The target was UPF0125 protein F4219_06165 from a Gammaproteobacteria bacterium.

Target sequence: MRVNVVYAVVGQAWEVDLECPTGTRVIEAVELALEENEFKEVELKGEETFAVWNEVVRRSHVLQDGDRLEILRDLVVSPMERRRMYAKLNKPDPD

Starting antibody Fv, with heavy (HC) and light (LC) chains each numbered sequentially: VH: QVQLQQSGPELVRPGASVKMSCKASGYNFTLYSMHWVKQRPGQALEWIGMIDTDDDVETLNQKFRGKATLNVDKSSNTAYMQLSSLTSEDSAVYYCARSRALKFYWGQGTTLTVSS VL: DIQMTQSPASLSASVGETVTITCRASENIYNYLTWYQQKQGKSPQLLVYNGNKLAEGVPSRFSGSGSGTQFSLKINSLQPEDFGGYFCQHNLNGPYTFGGGTKLEVK

The predicted pose of the binder on its target:
Amino acid sequence: MRVNVVYAVVGQAWEVDLECPTGTRVIEAVELALEENEFKEVELKGEETFAVWNEVVRRSHVLQDGDRLEILRDLVVSPMERRRMYAKLNKPDPD
Amino acid sequence: QVQLQQSGPELVRPGASVKMSCKASGYNFTLYSMHWVKQRPGQALEWIGMIDTDDDVETLNQKFRGKATLNVDKSSNTAYMQLSSLTSEDSAVYYCARSRALKFYWGQGTTLTVSS
Amino acid sequence: DIQMTQSPASLSASVGETVTITCRASENIYNYLTWYQQKQGKSPQLLVYNGNKLAEGVPSRFSGSGSGTQFSLKINSLQPEDFGGYFCQHNLNGPYTFGGGTKLEVK
Repeated sequence: MRVNVVYAVVGQAWEVDLECPTGTRVIEAVELALEENEFKEVELKGEETFAVWNEVVRRSHVLQDGDRLEILRDLVVSPMERRRMYAKLNKPDPD
Repeated sequence: QVQLQQSGPELVRPGASVKMSCKASGYNFTLYSMHWVKQRPGQALEWIGMIDTDDDVETLNQKFRGKATLNVDKSSNTAYMQLSSLTSEDSAVYYCARSRALKFYWGQGTTLTVSS
Repeated sequence: DIQMTQSPASLSASVGETVTITCRASENIYNYLTWYQQKQGKSPQLLVYNGNKLAEGVPSRFSGSGSGTQFSLKINSLQPEDFGGYFCQHNLNGPYTFGGGTKLEVK
């Protein structure tokens, strides 16, 4: 099963493709991603929102083949700043 | 400093239940899962399961379904494991471990002795 | 479930020798393998993560290698403090199973 994982903050984003078993949960995929070189600078702060296909999910959510898991950390974000974040990920703002 | 302080040794009779604790400090408790591991003397370690410390959702090794129940109390940064219907096969050291980027940080262990 | 097969189960060696411990996974685990050291009566301590990366504070005489299904832990020039237990764990997904362990004893 292939999953794409993105960690994004204001002005920065990191992305990695993972190979993982069918039935892998979001929290497990996050742990796999954190081991990858692409995520060596990434550290969870406890303010992250987890989303799959623009839908907020719990960390217990089971991923499907081809899913894009987005880990978004945002302390205070204007609508304009949110659009800029999604533009840097080459993805439209879901709102 | 990250610390996982586990509850003290337990001596129990067959058929009873036991609840052991793992108090975390030195990091944000809800960031990472808490894992539980069984070690019998002279045997390989067995992964019991994990709990998402934010969602309260447990994932158990099939071998431990019906034996172990995992819980957390976010207000006290404490994870709990209850073992039910105890037998001599449950006599072991039990570790809690925090996973961070797939690296376990281990507690000191809780020794359980089930004695008739 | 992914099965981890570790060998040897026990190993006798002298200070100054070089030893190798191996783990085999029943399925591809890529590089998601961790090595731990466990002294008698103590909790496990991290040695190597991600197959070949040394944990902070671990001496460079320890090294991990391998990927996929075959992994090794090598200890060059054994020191007295290196005797004890060693085991691997895969970290791909639950259940996060362990190798059977290796007891490294002084000859």

All structures and binding outcomes here were computed by a model, and none was measured.

The first step introduced HC D54->Y in CDR-H2, and the result was a decline in predicted binding. The aspartate had only grazed target R59, whereas the tyrosine rested against it. However, the hydrogen bonds from the HC L31 backbone to target R59 and from HC D55 to target S60 disappeared, suggesting that the bulky ring disturbed its neighbours.

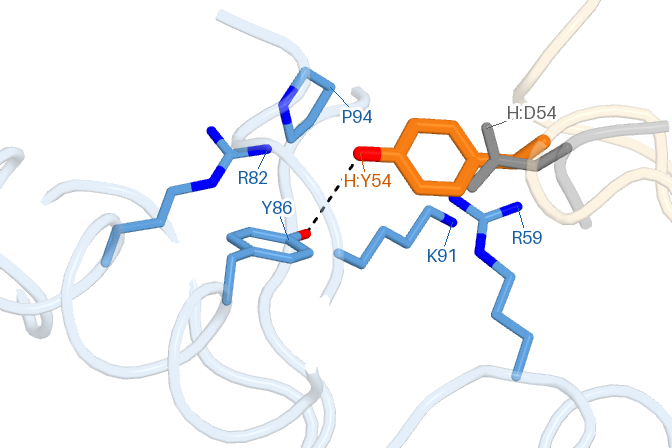
HC D54->Y beside target R59, with the old side chain gray, the new one orange and target residues blue. Each close-up shows one of several predicted models, with close polar atoms joined by dashes; some don't hold up in repeat predictions, and the text doesn't count them.

Bearing HC T30->W/Y32->K/D55->Q, the binder was predicted to bind far less strongly. In CDR-H1, the HC T30 backbone had hydrogen-bonded to target R59, and HC Y32 had leaned on target L44. HC D55 had formed a salt bridge with target R58 and hydrogen bonds to target R59 and S60. The variant could not be placed reliably, so its contacts and each mutation's share of the loss remained unknown.

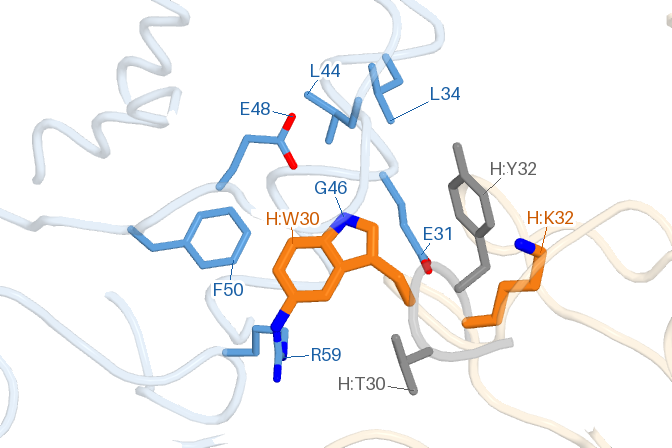
HC T30->W/Y32->K near target L44, G46 and R59.

Assessed alone, HC D55->G underperformed the starting design in the prediction. Glycine kept only a faint contact with target R58, giving up the salt bridge and the hydrogen bonds to that loop. The pairing of HC K103 with target E35 also went. An acidic side chain appeared well suited to this arginine-rich patch.

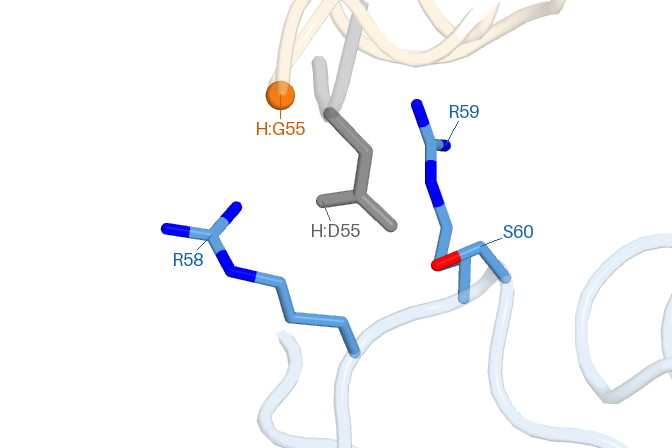
HC D55->G beside target R58, R59 and S60.

Given HC K103->N with LC Y32->K/L92->Y, the binder was expected to bind much worse. HC K103 had paired with target E35. LC Y32 and LC L92 had both covered target L32, while also reaching target E36 and P21, respectively. No dependable binding arrangement emerged, perhaps because a charge pair and a hydrophobic patch were altered together.

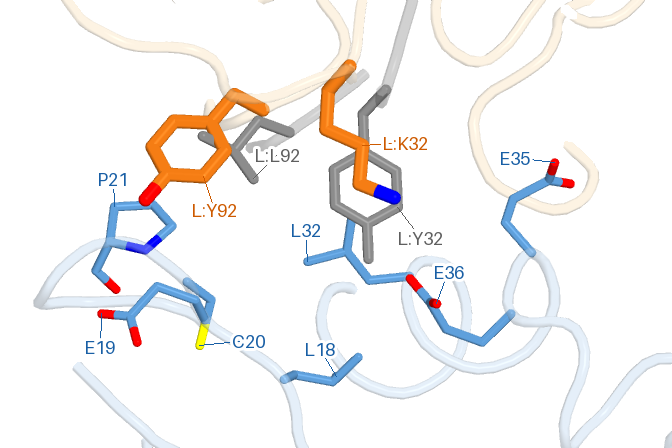
LC Y32->K/L92->Y near target P21, L32 and E36.

Introducing LC Y32->G in CDR-L1 brought a steep decline in predicted binding. It removed both the ring that lay on target L32 and the hydrogen bond to target E36, and the model could no longer position the antibody with confidence. As a lone mutation, it pointed to an important role for this tyrosine.

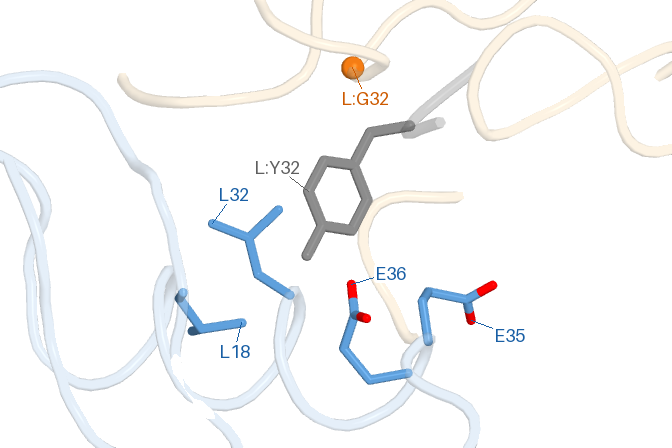
LC Y32->G beside target L32, E35 and E36.

With HC S33->T in CDR-H1, the binder was predicted to bind more strongly. Serine had scarcely reached target I27, but threonine, with its extra methyl group, packed against this hydrophobic helix residue, probably filling a small gap. HC D52 lost its own contact with target I27, and LC N50 gained a backbone hydrogen bond to target E35. This became the best design so far.

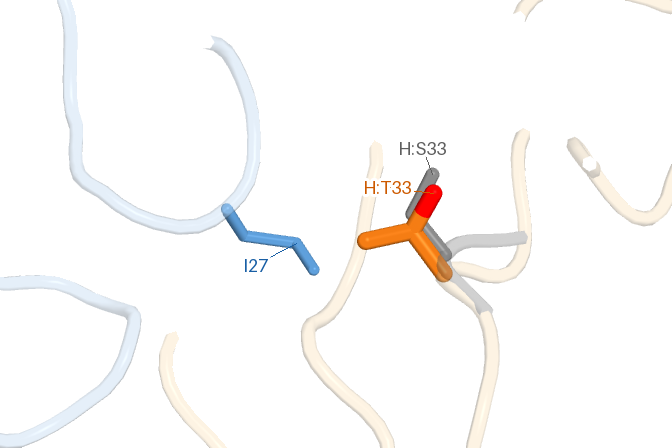
HC S33->T beside target I27.

Assessed on that new background, HC L31->E/L102->F fell far short in predicted binding. HC L31 had nestled against target L44, K45 and G46, while HC L102 in CDR-H3 had lain along target E31, L32 and E35. The variant gave no trustworthy pose. Placing a charge against target L44 may have been costly, but the step did not separate the mutations.

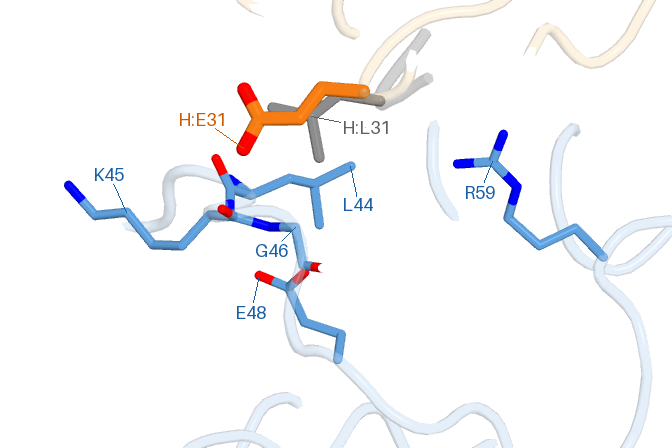
HC L31->E near target L44, K45 and G46, with the variant laid onto the earlier design's pose.

Given HC R100->W with LC Y30->L, the binder was expected to bind worse. HC R100 had only brushed target E31 and E43, and tryptophan found no lasting partner. LC L30 preserved the tyrosine's contact with target E19. The backbones of HC A101 and HC L102 lost their hydrogen bonds to target E31, so the large tryptophan may have unsettled CDR-H3.

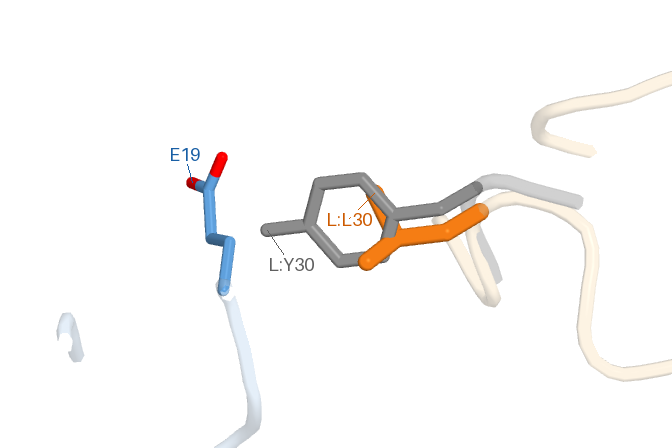
LC Y30->L beside target E19.

Introducing HC L31->M alone produced a large drop in predicted binding. Methionine still lay against target L44, K45 and G46, but the backbone hydrogen bond to target R59 was gone. HC D55 also lost its hydrogen bonds to target S60, and HC M50 left target E28. In this setting, a conservative swap seemed enough to strain the nearby polar network.

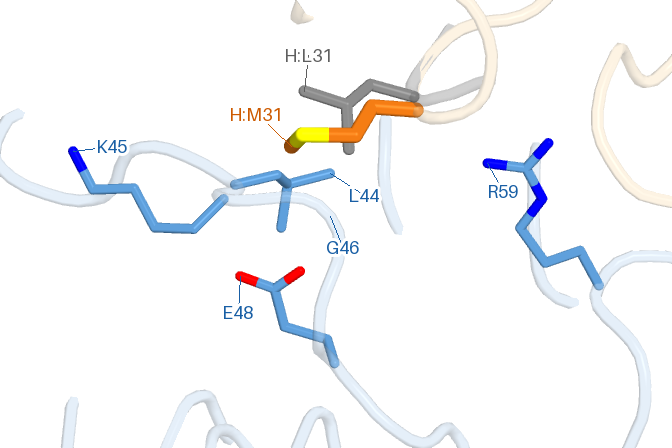
HC L31->M near target L44, K45, G46 and R59.

Bearing HC L31->T/K103->W with LC Y32->K, the binder was predicted to bind less strongly. HC T31 gave up packing against target K45 but added a hydrogen bond to the target G46 backbone. HC W103 skimmed target E35, replacing a lysine that had no stable contact in this background. LC K32 stayed on target L32 and turned the hydrogen bond with target E36 into a salt bridge. Although LC N50 lost its bond to target E35, these plausible contacts did not readily explain the decline.

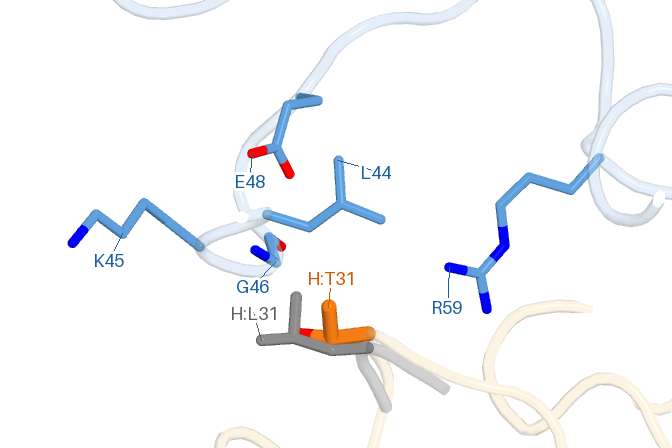
HC L31->T near target L44, G46 and R59.

Assessed together, HC L102->F and LC L92->A outperformed the best design so far in the prediction. The pose shifted: where the HC leucine had lain along target E31, L32 and E35, phenylalanine settled among target P21, T24, E28 and L32. In CDR-L3, the small LC A92 largely withdrew from target P21, possibly making room for the ring, since proline and leucine offer good surfaces for an aromatic side chain.

In the new pose, HC Y32, M50 and D54 gained packing against target E31, R25 and R59, respectively. HC T33 left target I27, and HC L31 lost its hold on target K45 and R59. Neither mutation could be credited alone, and both were carried forward.

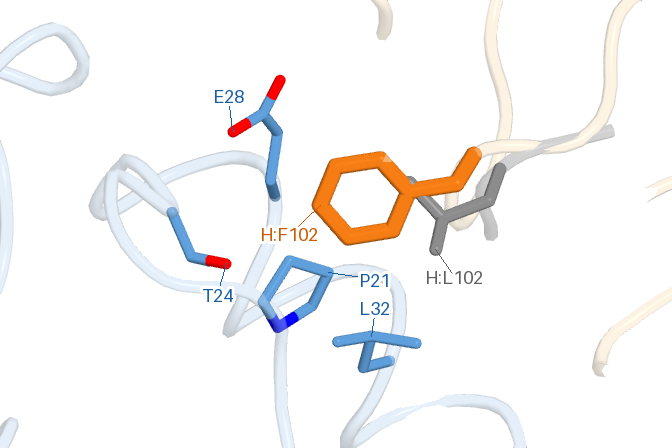
HC L102->F among target P21, T24, E28 and L32, with the old binder laid onto the new pose.

Given HC L31->M/K103->R, this binder was expected to bind about the same. HC L31 now made only glancing contacts, and methionine reached target L44. Arginine preserved the lysine's salt bridge with target E35, while HC A101 lost contact with target L32. The gain and loss may have cancelled, and the mutations were not kept.

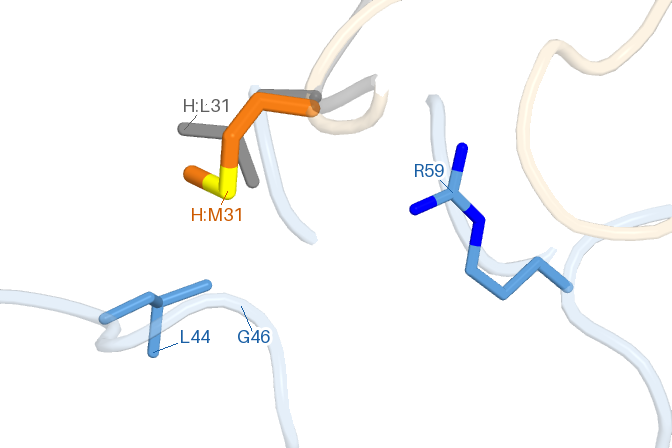
HC L31->M near target L44, G46 and R59.

Introducing HC L31->M/D52->E/R100->V gave an improvement in predicted binding. HC M31 reached target L44 and G46. HC D52 had paired only with target R59, but the longer glutamate bridged both target R25 and R59. HC V100 exchanged the arginine's salt bridge with target E35 for packing against target E31.

Around them, HC T33 and T53 gained hydrogen bonds to target R25 and R59, respectively, while some contacts lapsed, including those of HC D55 with target S60 and HC T59 with target R25. Better engagement of the target arginines was a plausible reason for the gain, though no mutation was isolated. All three entered the best design so far.

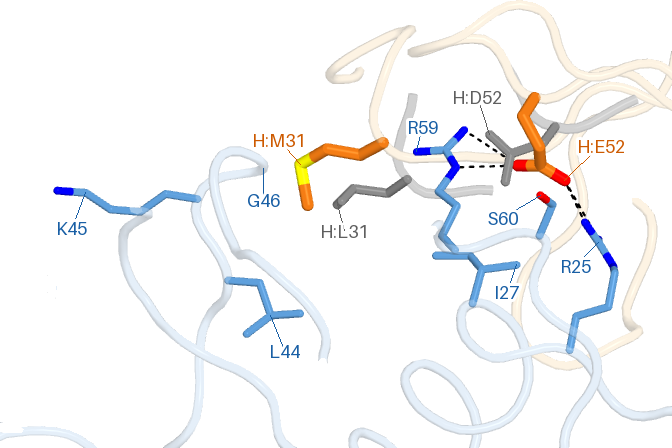
HC L31->M/D52->E near target R25, L44, G46 and R59.

Bearing HC D54->S/V57->M with LC Y96->R, the binder was predicted to bind less strongly. HC S54 still touched target R59 but lacked the aspartate's salt bridge, and HC E52 lost its bridge to that arginine too. HC M57 lay on target S60, whereas valine had covered target R58. LC R96 paired with target E28, which tyrosine had hardly reached, but brought a positive charge close to target R25. The overall charge match was probably poorer.

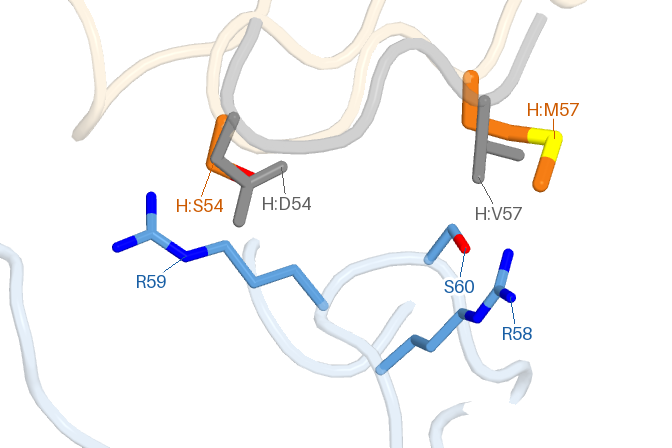
HC D54->S/V57->M beside target R58, R59 and S60.

Assessed next, HC D55->G/F102->P greatly underperformed the best design so far in the model. Glycine abandoned the salt bridge with target R58, and proline replaced the broad aromatic packing with a slight touch on target L34. The antibody shifted, and HC T33 moved from target R25 to target E31. Two anchors had apparently been removed at once.

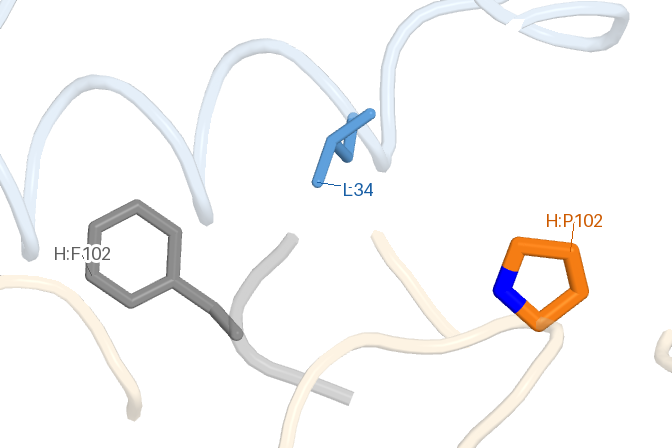
HC F102->P near target L34, with the old binder laid onto the new pose.

Given HC F102->L/K103->R, the binder was expected to bind much worse. Leucine retained contact with target E28 and L32 and regained a backbone hydrogen bond to target E31, but missed target P21 and T24. Neighbouring HC V100 and A101 lost packing against target E31 and L32, respectively. Because HC R103 kept the bridge to target E35 and had appeared earlier in a neutral step, losing the ring was the likelier cause.

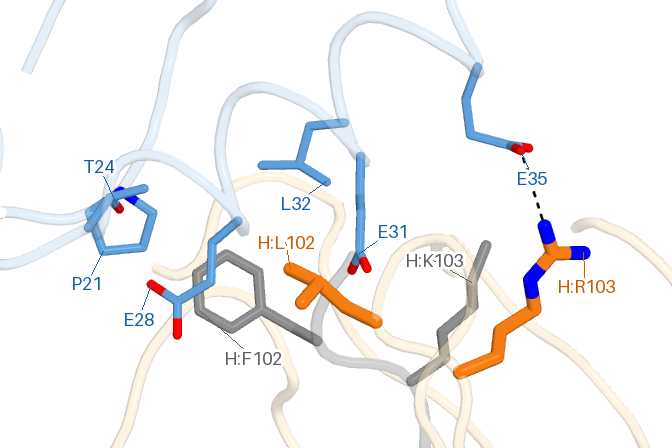
HC F102->L/K103->R near target P21, T24, E28, L32 and E35.

Introducing HC T53->S/D55->T with LC Y32->R led to a sharp decline in predicted binding. HC T53 had hydrogen-bonded to target R59, and HC D55 had paired with target R58. LC Y32 had by now moved onto target C20 and P21, with a hydrogen bond to the cysteine's backbone. No reliable complex was obtained, so the lost acid and the lost ring were only suspects.

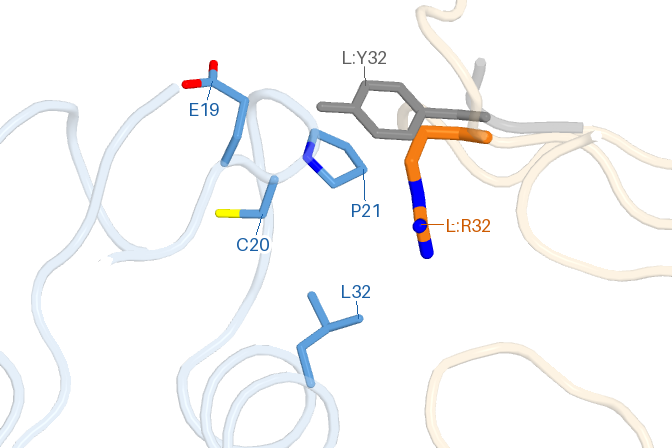
LC Y32->R near target C20 and P21, with the variant laid onto the earlier design's pose.

Bearing HC A101->G with LC Y32->N, the binder was predicted to bind less strongly. Glycine kept the backbone hydrogen bond to target E31 but lost alanine's packing against target E31 and L32. Asparagine touched target P21 but let go of target C20. A new hydrogen bond from LC Y96 to target E28 apparently did not make up for the thinner packing.

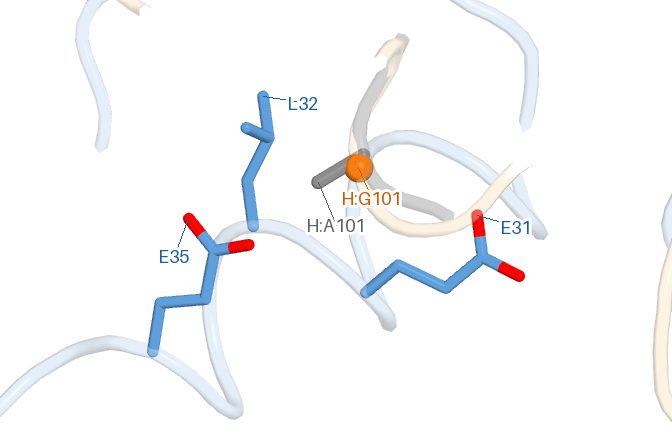
HC A101->G beside target E31, L32 and E35.

The best design overall carried HC L31->M/S33->T/D52->E/R100->V/L102->F and LC L92->A. It was predicted to bind far better than the start, with a confidently modelled interface.

Final sequence: VH: QVQLQQSGPELVRPGASVKMSCKASGYNFTMYTMHWVKQRPGQALEWIGMIETDDDVETLNQKFRGKATLNVDKSSNTAYMQLSSLTSEDSAVYYCARSVAFKFYWGQGTTLTVSS VL: DIQMTQSPASLSASVGETVTITCRASENIYNYLTWYQQKQGKSPQLLVYNGNKLAEGVPSRFSGSGSGTQFSLKINSLQPEDFGGYFCQHNANGPYTFGGGTKLEVK

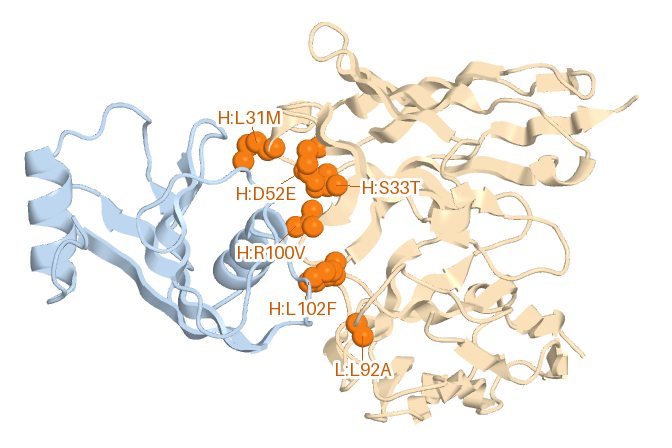
The whole final complex, with the target pale blue, the binder pale orange and side chains that differ from the start as orange spheres.

Against this target, the predictions favored an acidic CDR-H2 facing target R25, R58 and R59: glutamate at HC 52 and aspartates at HC 54 and 55, supported by hydrogen-bonding threonines at HC 33 and 53. Around target P21 and L32, they favored phenylalanine at HC 102 together with a small residue at LC 92, plus tyrosine at LC 32. Compact nonpolar side chains at HC 100 and 101 lay along the target helix, and a positive charge at HC 103 met target E35. Methionine at HC 31 covered target L44 and G46 but depended on context, doing poorly before the pose shifted.

The predictions disfavored variants that removed the CDR-H2 acids, replaced LC Y32, took the ring from HC F102 or placed a positive charge beside target R25, although many of these mutations were seen only in combination.